The target is a metazoan riboflavin kinase: MISVLPLLVSGKVVKGFGRGGKDLGCPTANLDDEVLENLPKSLICGVYYGLARVGNGEVYKTALSIGLNPHYGNERKTLEVHLIDFHVADFYGSEIRVLIVGFIREMTAFISLDHLKAAIANDIAVSKEELPAELVDKFKIEYFSE

The starting binder is an antibody Fv: VH: DVQLQESGPSLVKPSQTLSLTCSVTGDSMSFPHWSWIRKFPGNRLEYMGYVRYFTPPKYNPSLKSRISITRDTSKNQYYLDLNSVTTEDTATYYCANFQLRYWGQGTLVTVSA VL: DIVLTQSPATLSVTPGNSVSLSCRASQSISPLLHWYQQKSHESPRLLIKAASERVSGIPSRFSGSGSGTDFTLSINSVETEDFGMYFCQQYLGLKFTFGGGTKLEIK

Modelled complex:
């Protein structure tokens, strides 16, 4: 049996349909529709943890979501990446490389912004717990070497 | 569809090791984490722990010295070993995916002399 | 450790009446709580995700509410197939704990 994760994807950072990253406590990057159309079908919609690199910058832990975002009535697929501890302003148009490592939860329709923020804070905490430094170092060598 | 099925002995003697197998079928193997849960007489549920592909398993602290969860990805099987059992370990044991969305049917294990 | 306290332990109801089941957490977990139903000799069935989102296929008579430490599962117009055990489960920080359960039984 071959797992589809970890999965490396690359694309350009585009403006998303959701709230800005500062409102959610971390920057958010969205990848274009072509990346989403080529994802394996076995990779279900949901929230995942992983690693990402913008341009030739540093590798950051992420929490990311795949699928249609029911909160905003958006019928298009999204890949939305929340960059943990990332403090670089405006990165639209940059290339982003994303390693999707593991599943956190299914997509949920939250009744309030406060519930959404709490869920995202938990997603960030999960990503930090599931990606200890030793594992991150191995993935940097395997997936993020130039 | 994903299906999970527990198997193993229904009777284990005190001080022995309880060993169970979870067999997984369907399109579930894209998820790298799998859980074990048990339900005691009296309907109390206890999360036991999960196995991960890239990092060590994570266990309920109350079981940490006695529990081992392992996998054989070539067989789509996941294993629970619980050492040094007592009659208090009598329960129905379930395997489930990490998010506890898909559950096996459960298997009753009785610990008795 | 996060403790979930469900009340009442047993709830007797006549079919057609409505009920509310309580789950209280020892610390804020909002909205990271699931509700499960478990009938005799069956596996747990997920009803409500993230305190309030009904799972596809779950009847509309089930609803979840609450935030912070206090959560409620409501069943409007209880049907005979609804009798059984109900559990809440929290998933803050991937530490999964369950409430002690509420048995819903016919009056």
């Amino acid at each position: 049996m071959i797992s589809v994760l970890p999965l490396l994807v690359s694309g350009k950072v585009v403006k998303g349909f959701g709230r800005g990253g500062k409102d959610l406590g971390c920057p958010t990057a969205n990848l274009d529709d072509e990346v989403l159309e080529n994802l394996p079908k076995s990779l279900i919609c949901g929230v995942y943890y992983g690693l990402a690199r913008v341009g030739n910058g540093e590798v950051y832990k992420t929490a990311l979501s795949i699928g249609l975002n029911p909160h905003y009535g958006n019928e298009r697929k999204t890949l939305e990446v929340h960059l943990i501890d990332f403090h670089v302003a405006d990165f639209y148009g940059s290339e982003i490389r994303v390693l999707i490592v593991g599943f956190i939860r299914e997509m949920t329709a939250f009744i309030s912004l406060d519930h959404l923020k709490a869920a995202i804070a938990n997603d960030i905490a999960v990503s930090k717990e599931e990606l200890p430094a030793e594992l991150v170092d191995k993935f940097k060598i395997e997936y993020f070497s130039e | 569809d994903v299906q999970l099925q527990e198997s193993g002995p229904s009777l284990v003697k005190p001080s022995q090791t309880l060993s169970l197998t979870c067999s997984v079928t369907g399109d579930s193997m894209s998820f790298p984490h799998w859980s074990w849960i048990r339900k005691f007489p009296g309907n109390r549920l206890e999360y036991m722990g999960y196995v991960r592909y890239f990092t060590p398993p994570k266990y309920n602290p109350s079981l940490k010295s006695r529990i081992s969860i392992t996998r054989d990805t070539s067989k789509n099987q996941y294993y629970l070993d619980l050492n040094s059992v007592t009659t208090e370990d009598t329960a129905t044991y379930y395997c489930a995916n990490f998010q506890l969305r898909y559950w096996g049917q459960g298997t009753l294990v009785t610990v008795s002399a | 450790d996060i403790v979930l306290t469900q009340s009442p332990a047993t709830l007797s109801v006549t079919p057609g009446n409505s009920v509310s089941l309580s789950c209280r957490a020892s610390q804020s977990i909002s909205p990271l709580l699931h509700w499960y139903q478990q009938k005799s000799h069956e596996s747990p069935r997920l009803l409500i995700k993230a305190a309030s989102e009904r799972v596809s296929g779950i009847p509309s008579r089930f609803s979840g509410s609450g935030s912070g430490t206090d959560f409620t599962l409501s069943i409007n117009s209880v049907e005979t197939e609804d009798f059984g055990m109900y559990f809440c489960q929290q998933y803050l920080g991937l530490k999964f704990t369950f409430g002690g359960g509420t048995k819903l039984e016919i009056k």

The site spans a strand around F103, a loop from E106 to I111 and a helix from H115 to E130, with the N-terminus nearby. Binder residues are labelled VH or VL and numbered sequentially along each chain, and unlabelled residues are the target's. Every structure and binding outcome here comes from a model rather than an experiment. Each design is compared with its parent, the best so far.

## Design 1

VH F31W enlarges a CDR-H1 ring resting on I44 and F103, while VH R101F replaces CDR-H3's salt bridge partner for E106. With both in place, the binder is predicted to match the parent, which stays. Tryptophan keeps the same neighbours and phenylalanine leans on E106, so that salt bridge seems dispensable here.

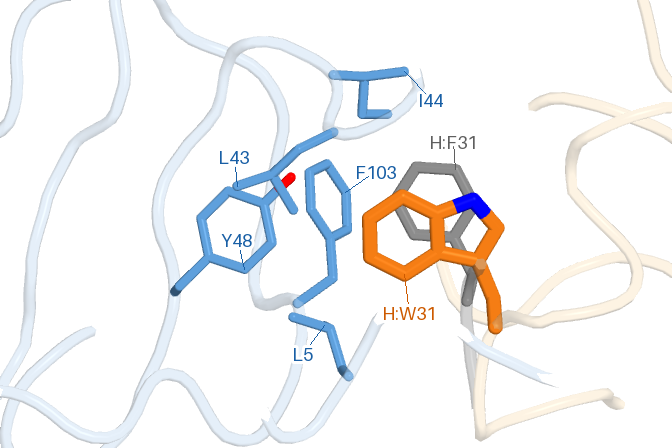
VH F31W near I44 and F103, with the old side chain gray, the new one orange and target residues blue. These views use one predicted model apiece and draw its polar contacts as dashes; the text counts only contacts that most of the models share.

## Design 2

VH S30Y replaces a serine hydrogen-bonded to the S42 backbone, and VH Y53L changes a CDR-H2 residue with no steady contact. Predicted binding rises, making this the new parent. Neither new residue touches the target consistently. VH R52 gains a salt bridge to E129, but the cause of the improvement is unclear.

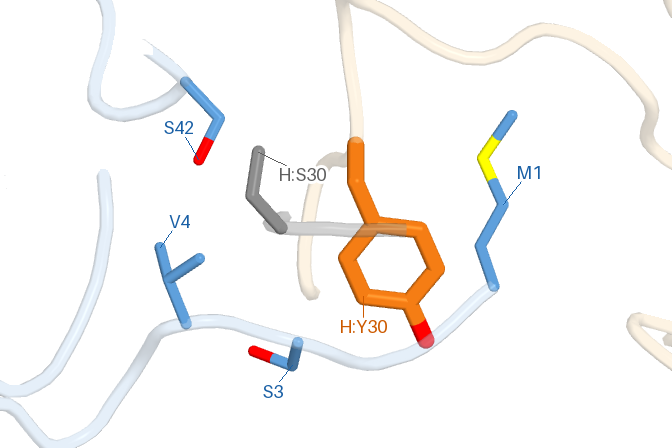
VH S30Y near M1, S3 and S42.

## Design 3

VH G26S changes a glycine grazing M1. VL K49Y replaces a framework lysine that pairs with E106 and hydrogen-bonds to the M107 backbone. Expected affinity drops sharply, and no reliable complex emerges. Losing the lysine's interactions is a plausible cause, though the glycine may matter too.

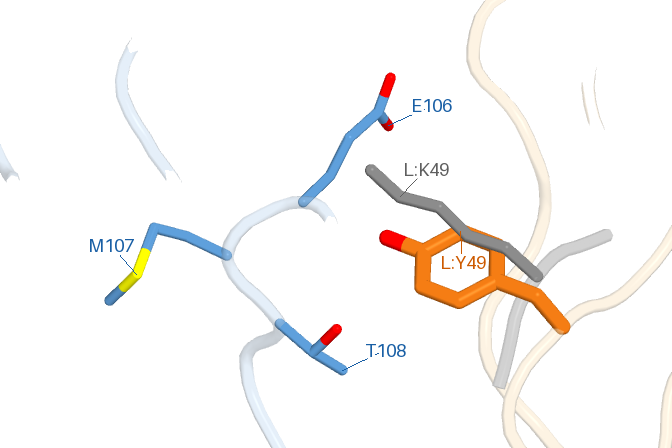
VL K49Y near E106, M107 and T108.

## Design 4

VH T55R changes a threonine against P132, and VL G93L changes a CDR-L3 glycine whose backbone bonds to N122. With these applied, modelled binding is greatly enhanced, and both carry forward. Arginine keeps P132, lies along E130 and hydrogen-bonds to the E129 backbone. Leucine keeps the N122 bond and adds A125. Both probably cover more of the helix, one with a charge suited to its acidic end, though their shares cannot be separated.

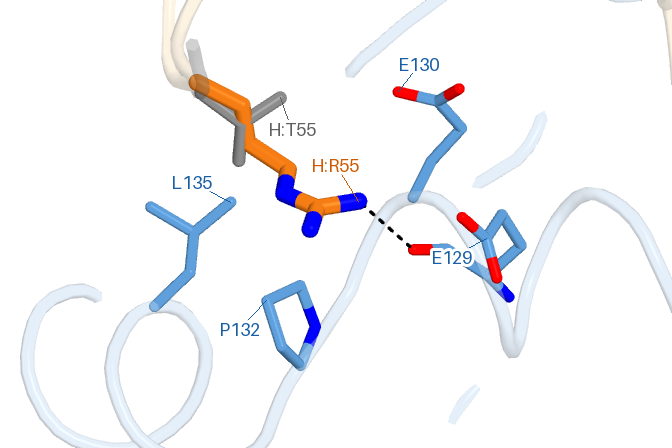
VH T55R near E129, E130 and P132.

## Design 5

VH R52H replaces the arginine paired with E130, and VL P31V replaces a CDR-L1 proline against F110 and H115. The binder is predicted to fall far short of the parent, with no trustworthy pose. Histidine, shorter and mostly neutral, probably cannot sustain the salt bridge, but valine could also disturb its loop.

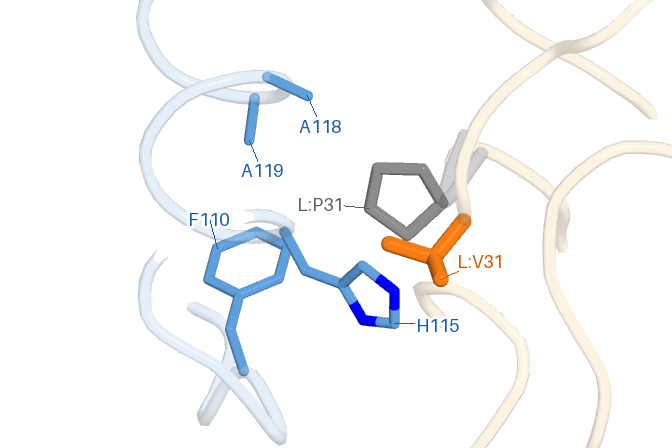
VL P31V near F110 and H115.

## Design 6

VH R55H changes the arginine touching E129, E130 and P132, while VL P31T again replaces the proline beside F110 and H115. Computed binding falls steeply. Histidine touches P132 and L135 but neither glutamate. Threonine loses F110, and neighbouring VL S30 loses its hydrogen bond to H115. Weaker contact at both ends of the helix may explain the drop.

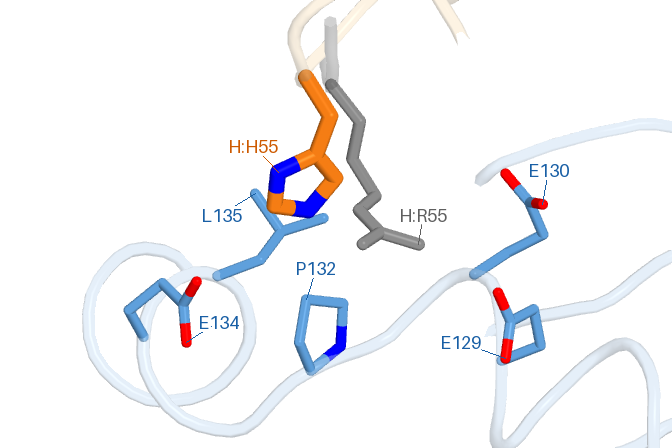
VH R55H near E129, E130, P132 and L135.

## Design 7

VH S28D changes a serine without steady contact, and VL L32Y replaces a leucine against N122. Predicted affinity is much diminished. Aspartate only brushes S42, while tyrosine contacts N122 and A119, hydrogen-bonding to the latter's backbone. However, VH F98 loses I44 and F103, and VH Q99 loses its bond to the F103 backbone. The bulky ring may shift the whole Fv.

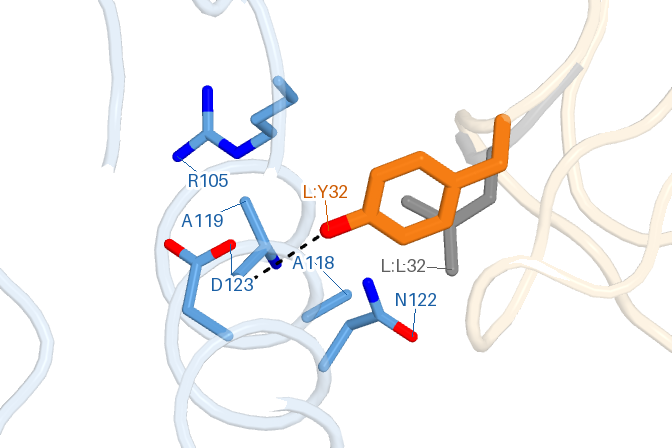
VL L32Y near A119 and N122.

## Design 8

VH F31A trims the ring on I44 and F103. VH Q99P replaces a glutamine that lies against F103 and bonds to its backbone. Modelled binding is enhanced, and this becomes the parent. Alanine now touches M1, proline rests on E106, and VH F54 adds L5. A smaller side chain and a stiffer CDR-H3 may together let VH settle differently.

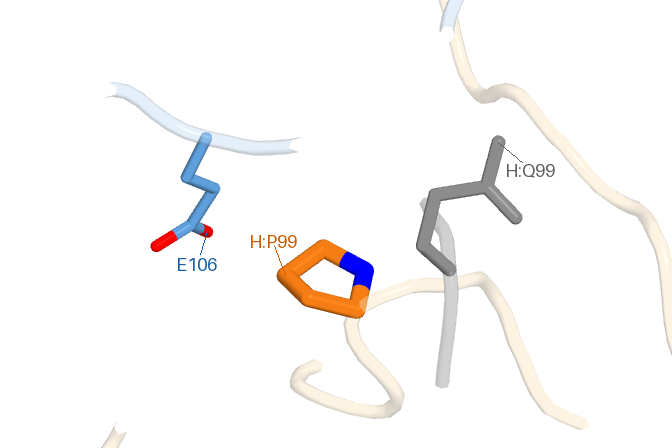
VH Q99P near E106, with the old binder laid onto the new pose.

## Design 9

VH P32Q replaces a proline on F103, and VL P31V revisits the proline against F110 and H115. The binder is expected to underperform the parent. Glutamine leaves F103 to contact L5 and hydrogen-bond to S3. Valine keeps both neighbours, although the VL S30 bond to H115 disappears. Either proline may help shape its loop. Since valine permits a pose here, VH R52H looks the likelier cause in design 5.

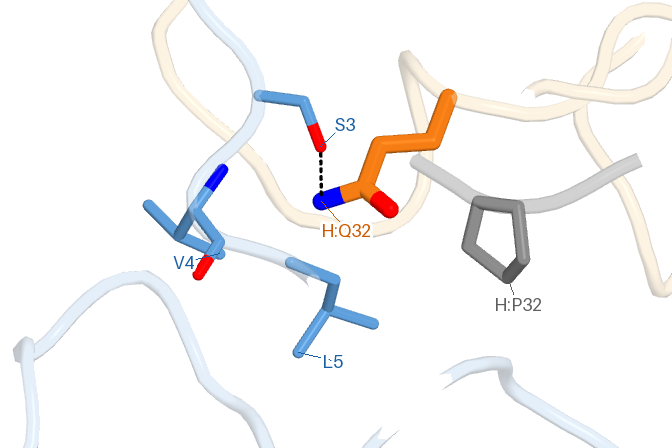
VH P32Q near S3 and L5, with the old binder laid onto the new pose.

## Design 10

VL S30A removes the hydroxyl bonded to H115, and VL L32M replaces the leucine against A119 and N122. Predicted binding stays level, so the parent stands. Alanine skims H115 and A118, while methionine keeps N122. The hydrogen bond appears optional, and flexible methionine seems an adequate stand-in for leucine.

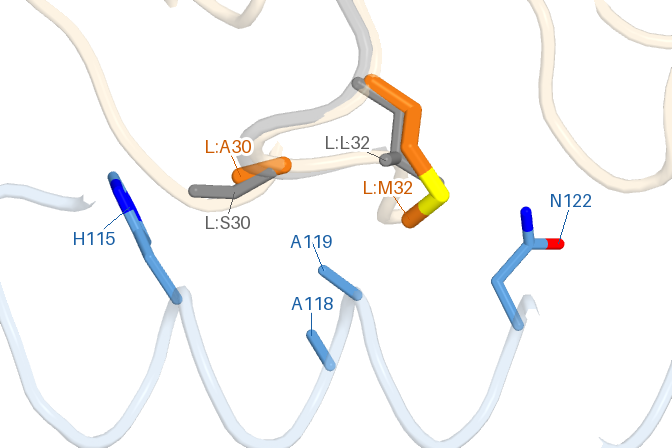
VL L32M and VL S30A near H115, A118, A119 and N122.

## Design 11

VH L53G strips a side chain that now touches L5, and VH F98L replaces a ring on F103. Computed affinity is diminished. Neither replacement makes steady contact, and VH F54 also loses L5, though VH P99 and VH L100 pick up F103. Lost hydrophobic packing or a looser CDR-H2 could be responsible.

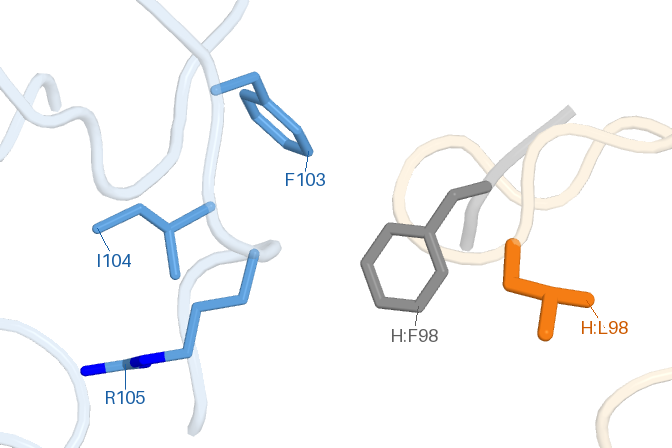
VH F98L near F103, I104 and R105.

## Design 12

VL Y91D changes a tyrosine at the fringe of N122, and VL L94A shortens a leucine against I104 and V126. With these applied, modelled binding is reduced. Aspartate remains marginal, while alanine loses I104 and hardly reaches V126. That hydrophobic patch probably needs a larger side chain, though the added charge may also cost something.

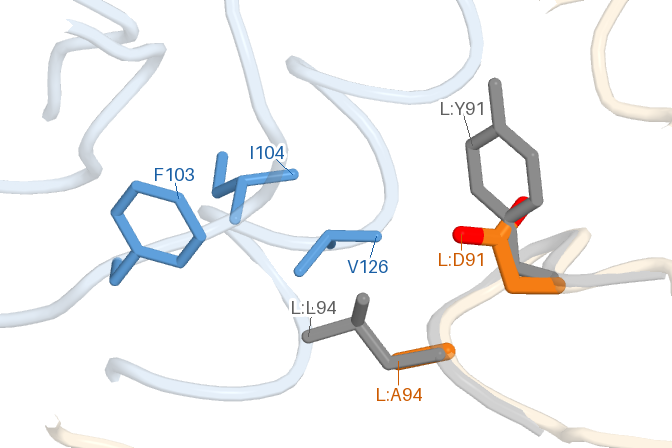
VL L94A and VL Y91D near F103, I104 and V126.

## Design 13

VL K49N replaces the lysine holding E106 and the M107 backbone, and VL Y91W enlarges the tyrosine near N122. The binder is predicted to trail the parent. Asparagine hydrogen-bonds to T108 instead, and tryptophan meets R105. As in design 3, the result fits a preference for a long, positive side chain beside E106, without isolating it.

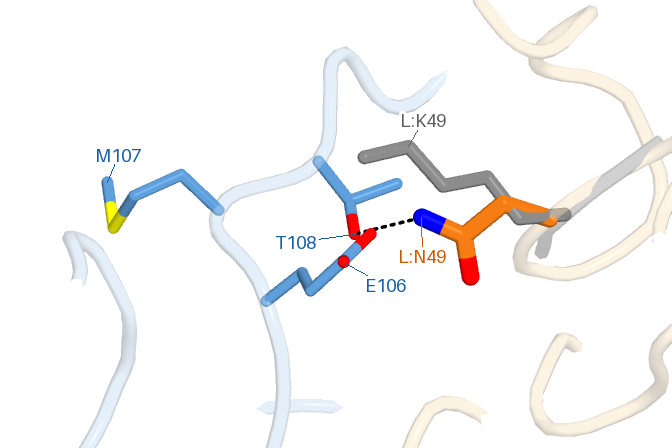
VL K49N near E106, M107 and T108.

## Design 14

VH F54I replaces the ring nestled among L5, P6, V101, L135 and F139. VL L32K puts a charge in place of the leucine on A119 and N122. Expected binding plunges, and the model finds no dependable pose. Isoleucine may underfill the hydrophobic pocket, lysine may be costly to bury against the helix, or both.

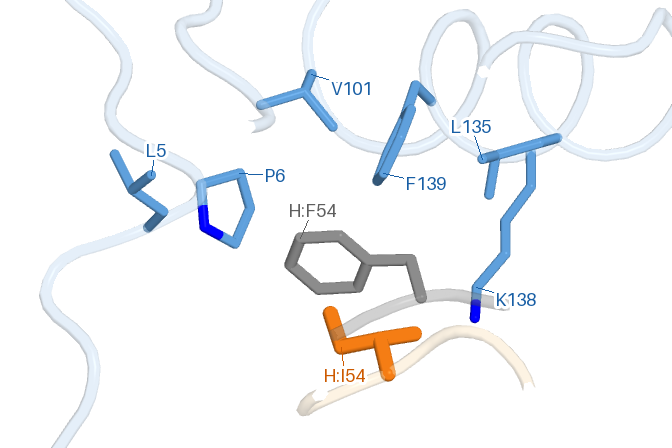
VH F54I near L5, P6, V101, L135 and F139, with the variant laid onto the earlier design's pose.

## Design 15

VH F98Q changes the ring on F103. VL E53V replaces a CDR-L2 glutamate that touches T108 and bonds to the A109 backbone. Predicted affinity is retained, and the parent stays. Glutamine has no steady contact, and valine keeps only T108. Both lost interactions appear expendable, which points toward VH L53G as the costlier substitution in design 11.

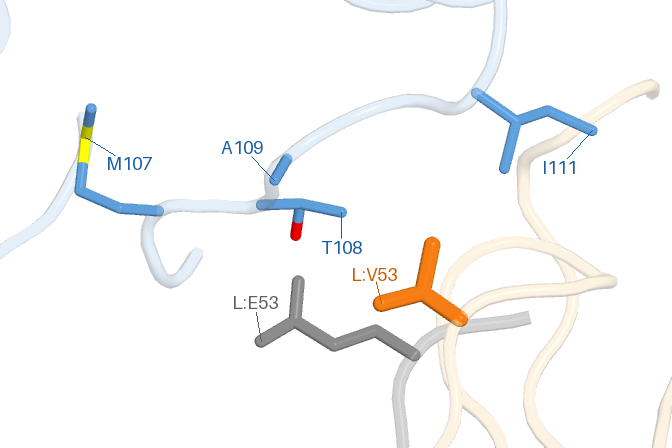
VL E53V near T108 and A109.

## Design 16

VL L32I reshapes the leucine on A119 and N122, and VL A50K extends an alanine against T108. Modelled binding is greatly reduced. Lysine reaches E106 and the M107 backbone, but isoleucine leaves the helix and only grazes R105 and E106. VH R101 loses its salt bridge and VL P31 loses F110. Crowding by the lysine or isoleucine's branching may displace the Fv.

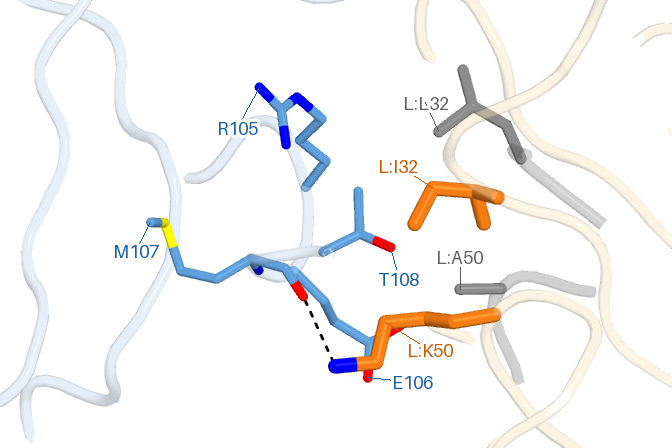
VL A50K and VL L32I near R105, E106 and M107, with the old binder laid onto the new pose.

## What the predictions favor

The best overall is design 8, predicted to bind far better than the start, with a confidently modelled interface. It carries VH S30Y, F31A, Y53L, T55R and Q99P, plus VL G93L.

Its sequence is: VH: DVQLQESGPSLVKPSQTLSLTCSVTGDSMYAPHWSWIRKFPGNRLEYMGYVRLFRPPKYNPSLKSRISITRDTSKNQYYLDLNSVTTEDTATYYCANFPLRYWGQGTLVTVSA VL: DIVLTQSPATLSVTPGNSVSLSCRASQSISPLLHWYQQKSHESPRLLIKAASERVSGIPSRFSGSGSGTDFTLSINSVETEDFGMYFCQQYLLLKFTFGGGTKLEIK

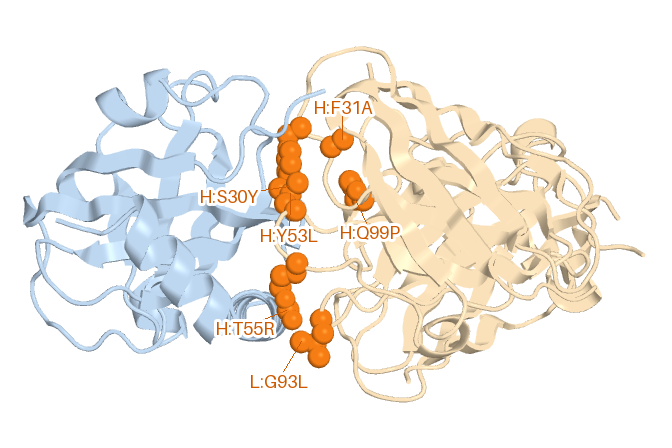
The final complex, with the target pale blue, the binder pale orange and side chains that differ from the start as orange spheres.

Because substitutions came in pairs, these preferences are inferences. The predictions favor positive side chains facing the target's glutamates: arginines at VH 52 and 55 near E129 and E130, and lysine at VL 49 near E106.

They also favor well-fitted hydrophobic residues: phenylalanine at VH 54 in the pocket around V101 and L135, leucine at VH 53 by L5, and leucines at VL 93 and 94 against A125, I104 and V126. VL 32 suits leucine or methionine, and alanine at VH 31 works alongside proline at VH 99. VL S30, VL E53, VH F98 and VH R101 appear more forgiving.

The models argue against histidine in place of either CDR-H2 arginine, replacing the prolines at VH 32 and VL 31, and crowding VL 50 or putting tyrosine, lysine or isoleucine at VL 32. A new hydrogen bond is no guarantee of better predicted binding when contacts elsewhere are lost.